# Designing a minibinder for a bacterial GST N-terminal domain-containing protein

The target is a bacterial GST N-terminal domain-containing protein.

Target sequence: MKLHYSLTSPYARKVRVVIIEHDMEDEVELVKANSMAEGAPEIIHNPLSKIPSLILGDGYALYDSPVICEYLDHEAGGKRLLPKEGSRRWTVLRAQALGDGILDAALGLVMESRRPEEERSAMWQERWTGAIHRGVDQIAEEIAEDAKAFDLGRITYVCALGYLDFRLPDLDWRAPHPELADWYDEISARESFARTRPPEE

Starting binder sequence: MSEEEKAEKFFSLAKEALKKDAPDDPEAAESTYQQIKRLYLSGKKGDAYFILAMFLQDYMGQKALRKFLDEIEKYL

Predicted complex (target, then binder):
């Protein structure tokens, strides 16, 4: 299998974490791709021109990151990061949706910051910033209730919070949530998170 | 500074960064550079800047990217 990824994509990082957690590194070849390059939809086999994309042995492409993560979790045949059934499945899926939603808002802010300053929409920046803060408040509540769970939802939360540090360092999510910050520092020591951290420089 | 001098400086900085920071895909870097020039010269300078920033961010950390963008935006 081939995964199209970049070192800076938090959605691709989520897939890379799942690969490492399931010891699937020998089964998935990592292929760098730039979604902004000319011809990217054909190269990465995604009509939306987005990474990550997972190309199966028969050439069939899976996207986006939730579909890829569920596929790999199923194929691993080990301890499930996403429950196959039951009420816990919906809780984990909702947590992934929350973390991905925070990432979507963060990407909106990042893309807006790539516009000349006079072309930026203050209204949209305020809307995305508000969604991020309320989303992080919800993460903090869930971690306060159960700090020890490890699943696809928690993986998505780490990727979301790490991306805020990486691209939006002025958005201080730690100050209102010191306990969440402690949890994040502790869980980030896991090999899968340490090895997938975005580049510092 | 004339508009022509601004364009020449913008293209020089963009070309240098694309060669330096995206060496693993020189074909994509060259294609992106030509797209940036077309956009800039057609008066879509904001789009040229946006495409350049979004392309380079896959190769650069936050400090290096911010420093580069602060410099090149002087020539919009």
């Amino acid at each position: 299998m081939k995964l199209h990824y970049s070192l800076t994509s938090p959605y691709a990082r989520k897939v890379r974490v799942v690969i490492i957690e399931h010891d699937m590194e020998d089964e998935v070849e990592l292929v760098k791709a730039n979604s902004m390059a000319e011809g990217a939809p054909e190269i990465i086999h995604n009509p939306l021109s987005k990474i990550p994309s997972l190309i199966l042995g028969d050439g069939y492409a899976l996207y986006d990151s939730p579909v890829i993560c569920e596929y790999l979790d199923h194929e691993a045949g080990g301890k499930r990061l996403l429950p196959k059934e039951g009420s816990r499945r919906w809780t984990v899926l909702r947590a992934q949706a929350l973390g991905d939603g925070i990432l979507d808002a963060a990407l909106g802010l990042v893309m807006e910051s790539r516009r000349p300053e006079e072309e930026r929409s203050a209204m949209w920046q305020e809307r995305w910033t508000g969604a991020i803060h309320r989303g992080v408040d919800q993460i903090a509540e869930e971690i306060a209730e159960d700090a020890k769970a490890f699943d696809l939802g928690r993986i998505t939360y780490v990727c979301a919070l790490g991306y805020l540090d990486f691209r939006l360092p002025d958005l201080d999510w730690r100050a209102p949530h010191p306990e969440l910050a402690d949890w994040y520092d502790e869980i980030s020591a896991r090999e899968s998170f340490a090895r997938t951290r975005p580049p510092e420089e | 500074m004339s508009e022509e001098e601004k364009a020449e400086k913008f293209f020089s900085l963009a070309k240098e960064a694309l060669k330096k920071d995206a060496p693993d895909d020189p074909e994509a870097a060259e294609s992106t550079y030509q797209q940036i020039k077309r956009l800039y010269l057609s008066g879509k300078k904001g789009d040229a800047y946006f495409i350049l920033a979004m392309f380079l961010q896959d190769y650069m950390g936050q400090k290096a990217l911010r420093k580069f963008l602060d410099e090149i935006e002087k020539y919009l």

Every structure and binding effect described here is computed rather than measured.

## 1. A53G and Q57M

What happens with A53G and Q57M in the binder's helix 3, where A53 rests against target R114 and Q57 hydrogen-bonds to it?

Predicted binding is about the same, so the starting design stays. G53 only grazes R114, while M57 trades that hydrogen bond for packing against target V110 and R167. The new packing may offset the lost contacts.

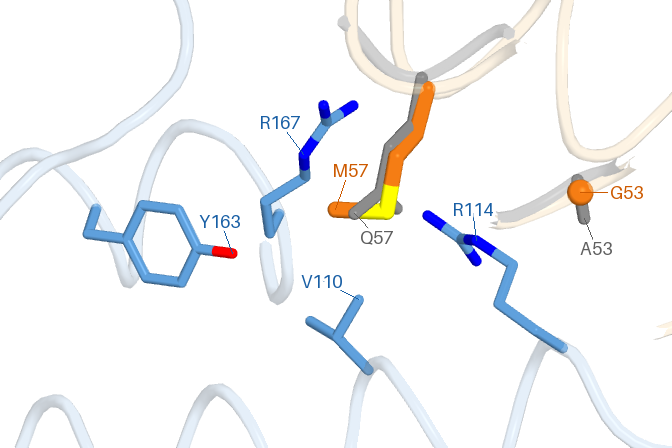
A53G and Q57M, with old side chains in gray, new in orange, and target V110, R114, Y163 and R167 in blue. In every panel, a dashed line is a polar contact in that particular model; only those that persist from model to model count as bonds in the text.

## 2. F50W

Binder F50, in helix 3, lies against target M111 and R114. How does the larger ring of F50W fare?

The variant comes out behind in the prediction and is dropped. W50 keeps both partners and also reaches target M36, so the contacts do not explain the loss.

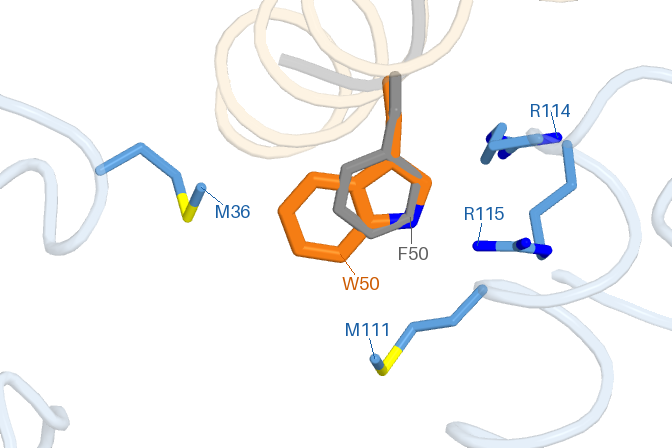
F50W beside target M36, M111, R114 and R115.

## 3. G46M and F50G

In helix 3, G46 skims target P116 and E119, while F50 covers M111 and R114. What do G46M and F50G do together?

The modelled interaction gets weaker, and neither is kept. M46 settles against P116, but G50 hardly reaches R114, and binder Y49 loses its packing there too. The methionine probably cannot make up for the missing aromatic ring.

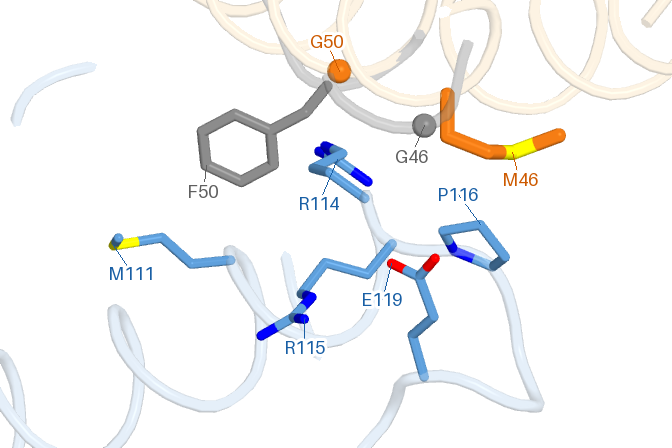
G46M and F50G with target M111, R114, P116 and E119.

## 4. L65R and L69F

What follows from L65R and L69F in helix 4, where both leucines brush target R114 and L65 also skirts R167?

The result is a predicted loss, so the leucines stay. R65 puts a positive charge near R114, F69 finds no lasting partner, and binder Q62 loses contacts with R167. Charge repulsion is a plausible cause, though neither change is tested alone.

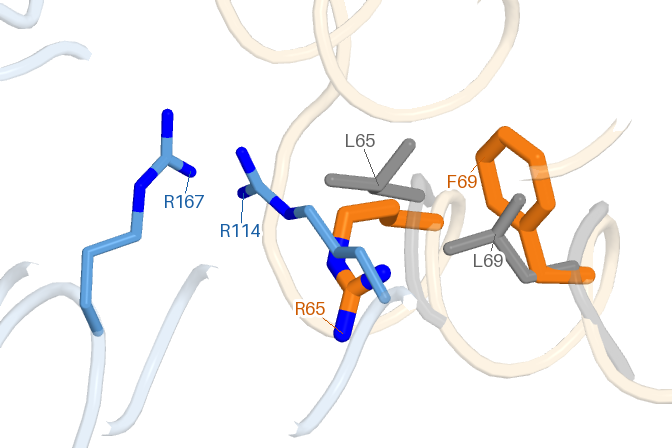
L65R and L69F near target R114 and R167.

## 5. A53G and Q57E

Binder A53 leans on target R114, and Q57 hydrogen-bonds to it. What if A53G is paired with the acidic Q57E?

The prediction is essentially level, and the starting design remains the best design so far. E57 forms salt bridges with target R114 and R167, while G53 gives up most of its contact. The contacts alone do not explain why these bridges bring no net gain.

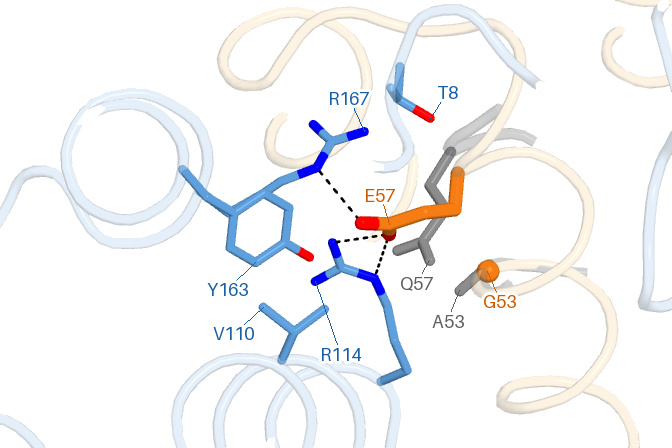
A53G and Q57E with target T8, V110, R114 and R167.

## 6. Q62E

In helix 4, Q62 sits against target R167 and hydrogen-bonds to its side chain and backbone. What does Q62E do?

Predicted binding is improved, and Q62E is carried forward. E62 still rests on R167 and now forms salt bridges with both it and target R114. Binder L65 and L76 also gain packing on target R114 and P116, respectively. Glutamate is close to glutamine in shape, so its negative charge is the likely benefit.

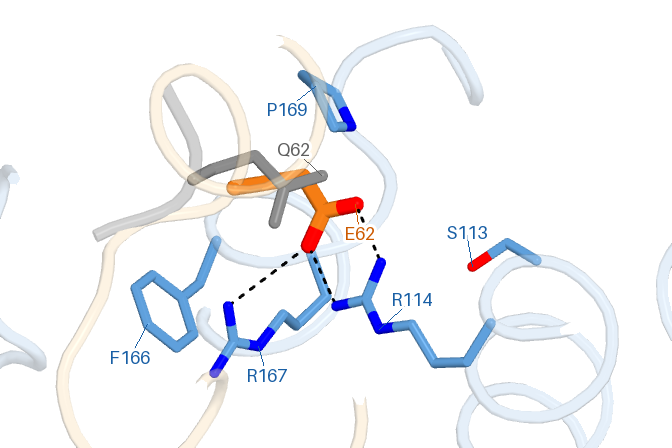
Q62E among target S113, R114, F166, R167 and P169.

## 7. A53W

The small A53 in helix 3 sits directly against target R114. How does A53W compare with the best design so far?

It comes out far behind in the prediction and is discarded. The binder cannot be placed reliably, so its new contacts are unknown. Tryptophan may simply be too bulky for this spot.

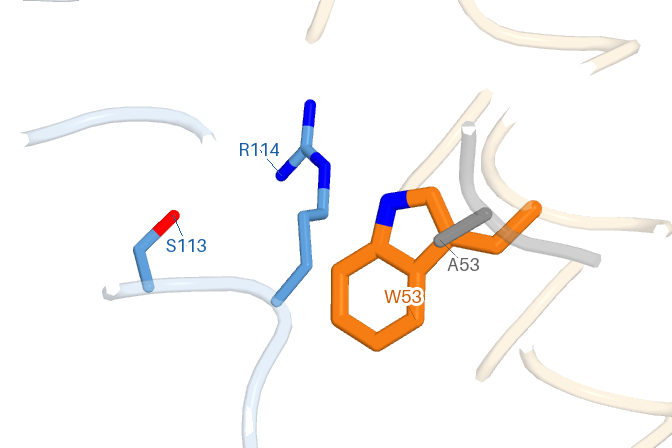
A53W with target S113 and R114.

## 8. A53K and L69E

Target R114 meets binder A53 closely and L69 only lightly. What comes of giving these positions charges with A53K and L69E?

Predicted binding is reduced, and both are set aside. K53 lies along R114 and hydrogen-bonds to its backbone, while E69 stays at the margin. Binder Y49 loses its packing on target R114, R115 and P116, which suggests that a long side chain at 53 may disturb its neighbours.

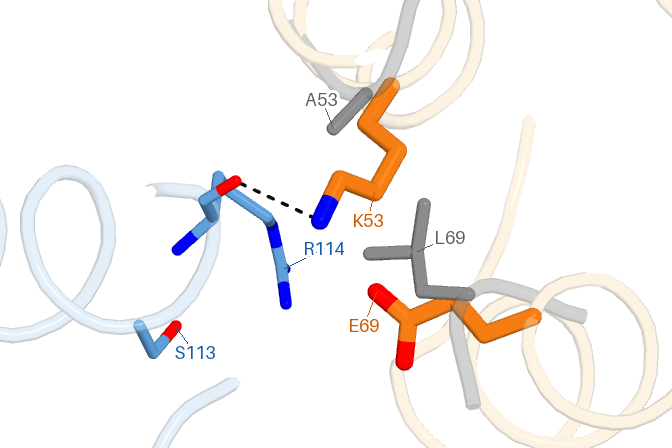
A53K and L69E near target S113 and R114.

## 9. I51V

I51, in helix 3, makes only glancing contact with target M36. What is the effect of trimming it with I51V?

Predicted binding is practically unchanged, and isoleucine stays. V51 grazes M36 just as before, and binder S31 picks up packing on target E38. Position 51 seems too peripheral for so small a change to matter.

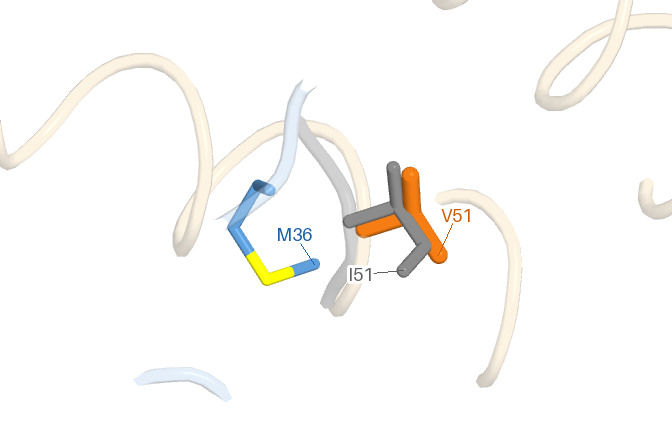
I51V beside target M36.

## 10. D24E and D58T

Binder D24, in a loop, has no regular target partner, while D58 in helix 3 hydrogen-bonds to target T8 and rests on N34. How do D24E and D58T perform?

The modelled interaction gets stronger, and both join Q62E in the best design so far. E24 forms a salt bridge with target K32, probably thanks to its longer reach. T58 keeps the N34 packing, adds a hydrogen bond to it, and bonds to T8 through the backbone. Either change, or both, could be responsible.

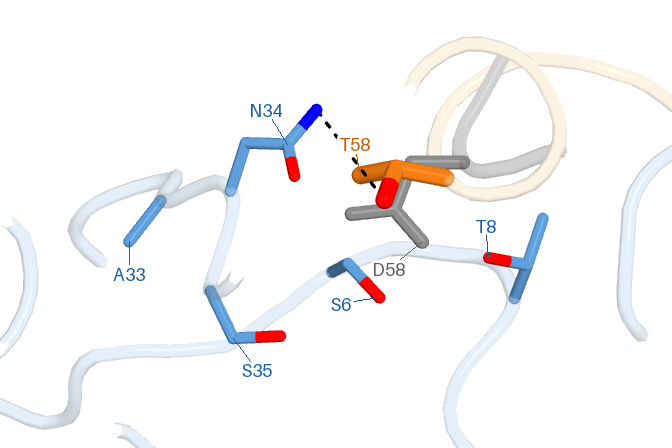
D58T with target S6, T8, A33 and N34.

## 11. E24D and Q57R

Binder E24 now pairs with target K32, and Q57 still hydrogen-bonds to target R114. Where do E24D and Q57R lead?

They bring a large predicted loss and are not kept. D24 scarcely reaches K32. R57 retains backbone hydrogen bonds to target T8 and R167 but loses the bond to R114. Both the broken salt bridge and a positive charge beside the target's arginines may contribute.

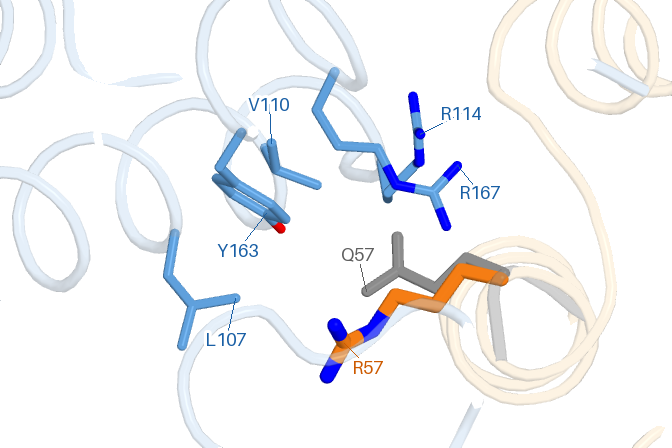
Q57R among target L107, V110, R114, Y163 and R167.

## 12. Q57M and T58D

What about Q57M and T58D in helix 3, where Q57 hydrogen-bonds to target R114 and T58 to target N34 and T8?

This pair falls behind in the prediction and is dropped. M57 meets target V110 but loses the R114 bond, and D58 merely rests on N34. Methionine at 57 is tolerated in variant 1, which hints that losing threonine matters, although the surrounding sequence differs.

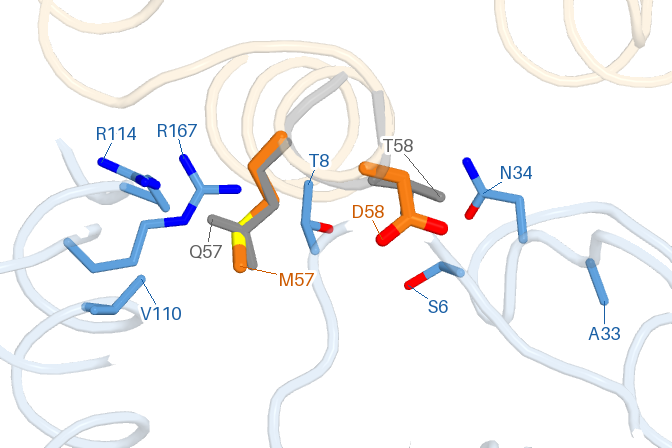
Q57M and T58D with target T8, N34, V110, R114 and R167.

## 13. E62A

E62, in helix 4, bridges target R114 and R167. What happens when E62A shortens it to a methyl group?

The modelled interaction gets much weaker, so E62 stays. A62 touches target F166 and makes a backbone hydrogen bond with P199, but the salt bridges are gone. Together with variant 6, this single change strongly suggests that negative charge is what position 62 contributes.

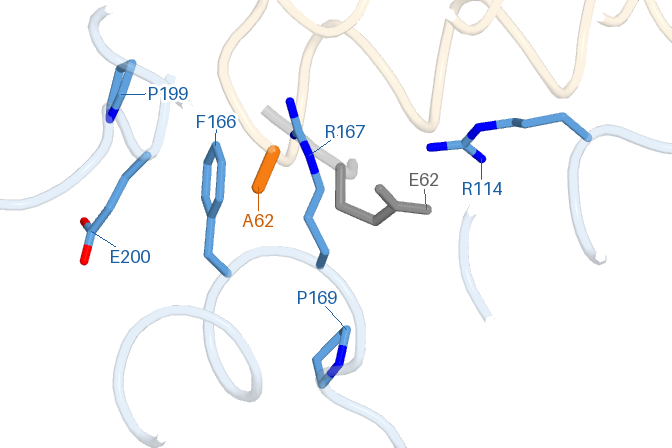
E62A with target R114, F166, R167 and P199.

## 14. M54R and Y59R

In helix 3, M54 nestles against target M36, M111 and R114, while Y59 lies on target N34 and hydrogen-bonds to it. What do M54R and Y59R bring?

Predicted binding is sharply reduced, and neither is retained. R54 still meets the methionines but leaves R114. R59 loses N34 and only skims target T8, P199 and E201. Placing a charge in a greasy patch is probably costly, though its effect cannot be separated from that of losing the tyrosine.

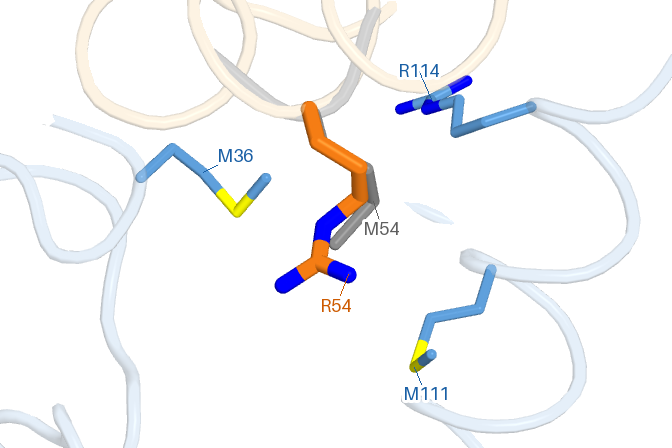
M54R beside target M36, M111 and R114.

## 15. A53G and Q57D

Binder A53 still rests on target R114, with Q57 hydrogen-bonded to the same residue. How does the design respond to A53G and Q57D?

It comes out ahead in the prediction, and both changes are carried forward. D57 forms salt bridges with target R114 and R167 and keeps the backbone bonds to T8 and R167. G53 has little contact, while binder L65 regains its packing on R114.

Glutamate makes the same bridges in variant 5 without a predicted gain, so the shorter aspartate may fit better. That comparison is imperfect, because positions 24, 58 and 62 have since changed.

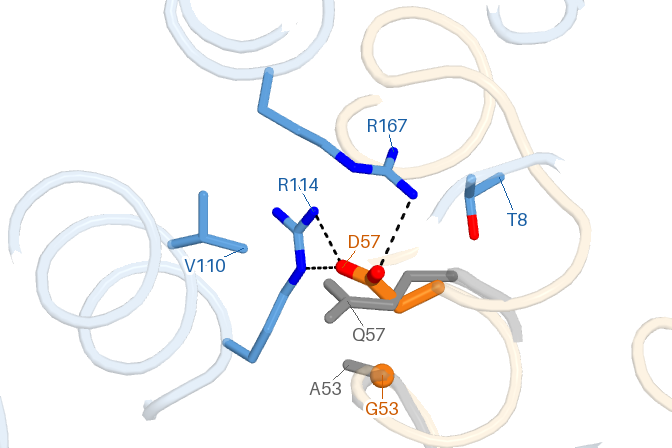
A53G and Q57D with target T8, V110, R114 and R167.

## 16. F50Y and F55L

In helix 3, F50 lies across target M111, R114 and R115, and F55 across target N34, M36 and A37. What results from F50Y and F55L?

The predicted loss is large, and both phenylalanines stay. Y50 keeps the same partners, whereas L55 holds on to M36 and the backbone bond to N34 but no longer covers N34 or A37. That points toward the missing ring at 55, though the added hydroxyl at 50 may also carry a cost.

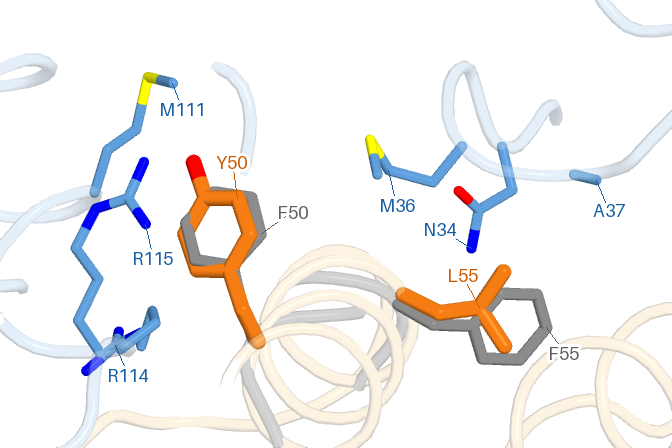
F50Y and F55L with target N34, M36, A37, M111, R114 and R115.

## What does this target want from a binder?

The best design overall is variant 15, which carries D24E, A53G, Q57D, D58T and Q62E. It comes out far ahead of the start in the prediction, with a confidently modelled interface.

Final binder sequence: MSEEEKAEKFFSLAKEALKKDAPEDPEAAESTYQQIKRLYLSGKKGDAYFILGMFLDTYMGEKALRKFLDEIEKYL

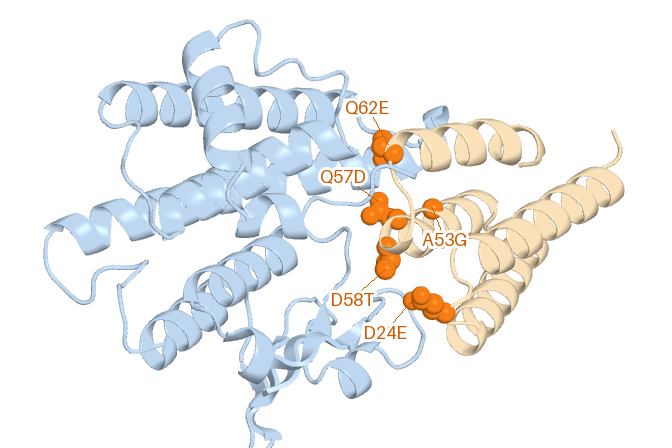
The final complex, with the target in pale blue, the binder in pale orange and side chains that differ from the start as orange spheres.

The predictions favor acidic side chains facing target R114 and R167. Glutamate at binder position 62 has the clearest support, and aspartate at 57 is favored in company with glycine at 53. Glutamate at 24 and threonine at 58 are favored as a pair, reaching target K32 and N34.

They also favor keeping helix 3's hydrophobic face. Binder F50, M54 and F55 cover the patch around target M36 and M111, flanked by binder Y49 on target R114 to P116 and binder Y59 on target N34.

The changes to avoid, by these predictions, are bulk at binder position 53, tryptophan at 50 and loss of the acid at 62. Variants that replace F55 or put arginine at 54, 57, 59 or 65 also fall behind, although each of those changes is tested only alongside another.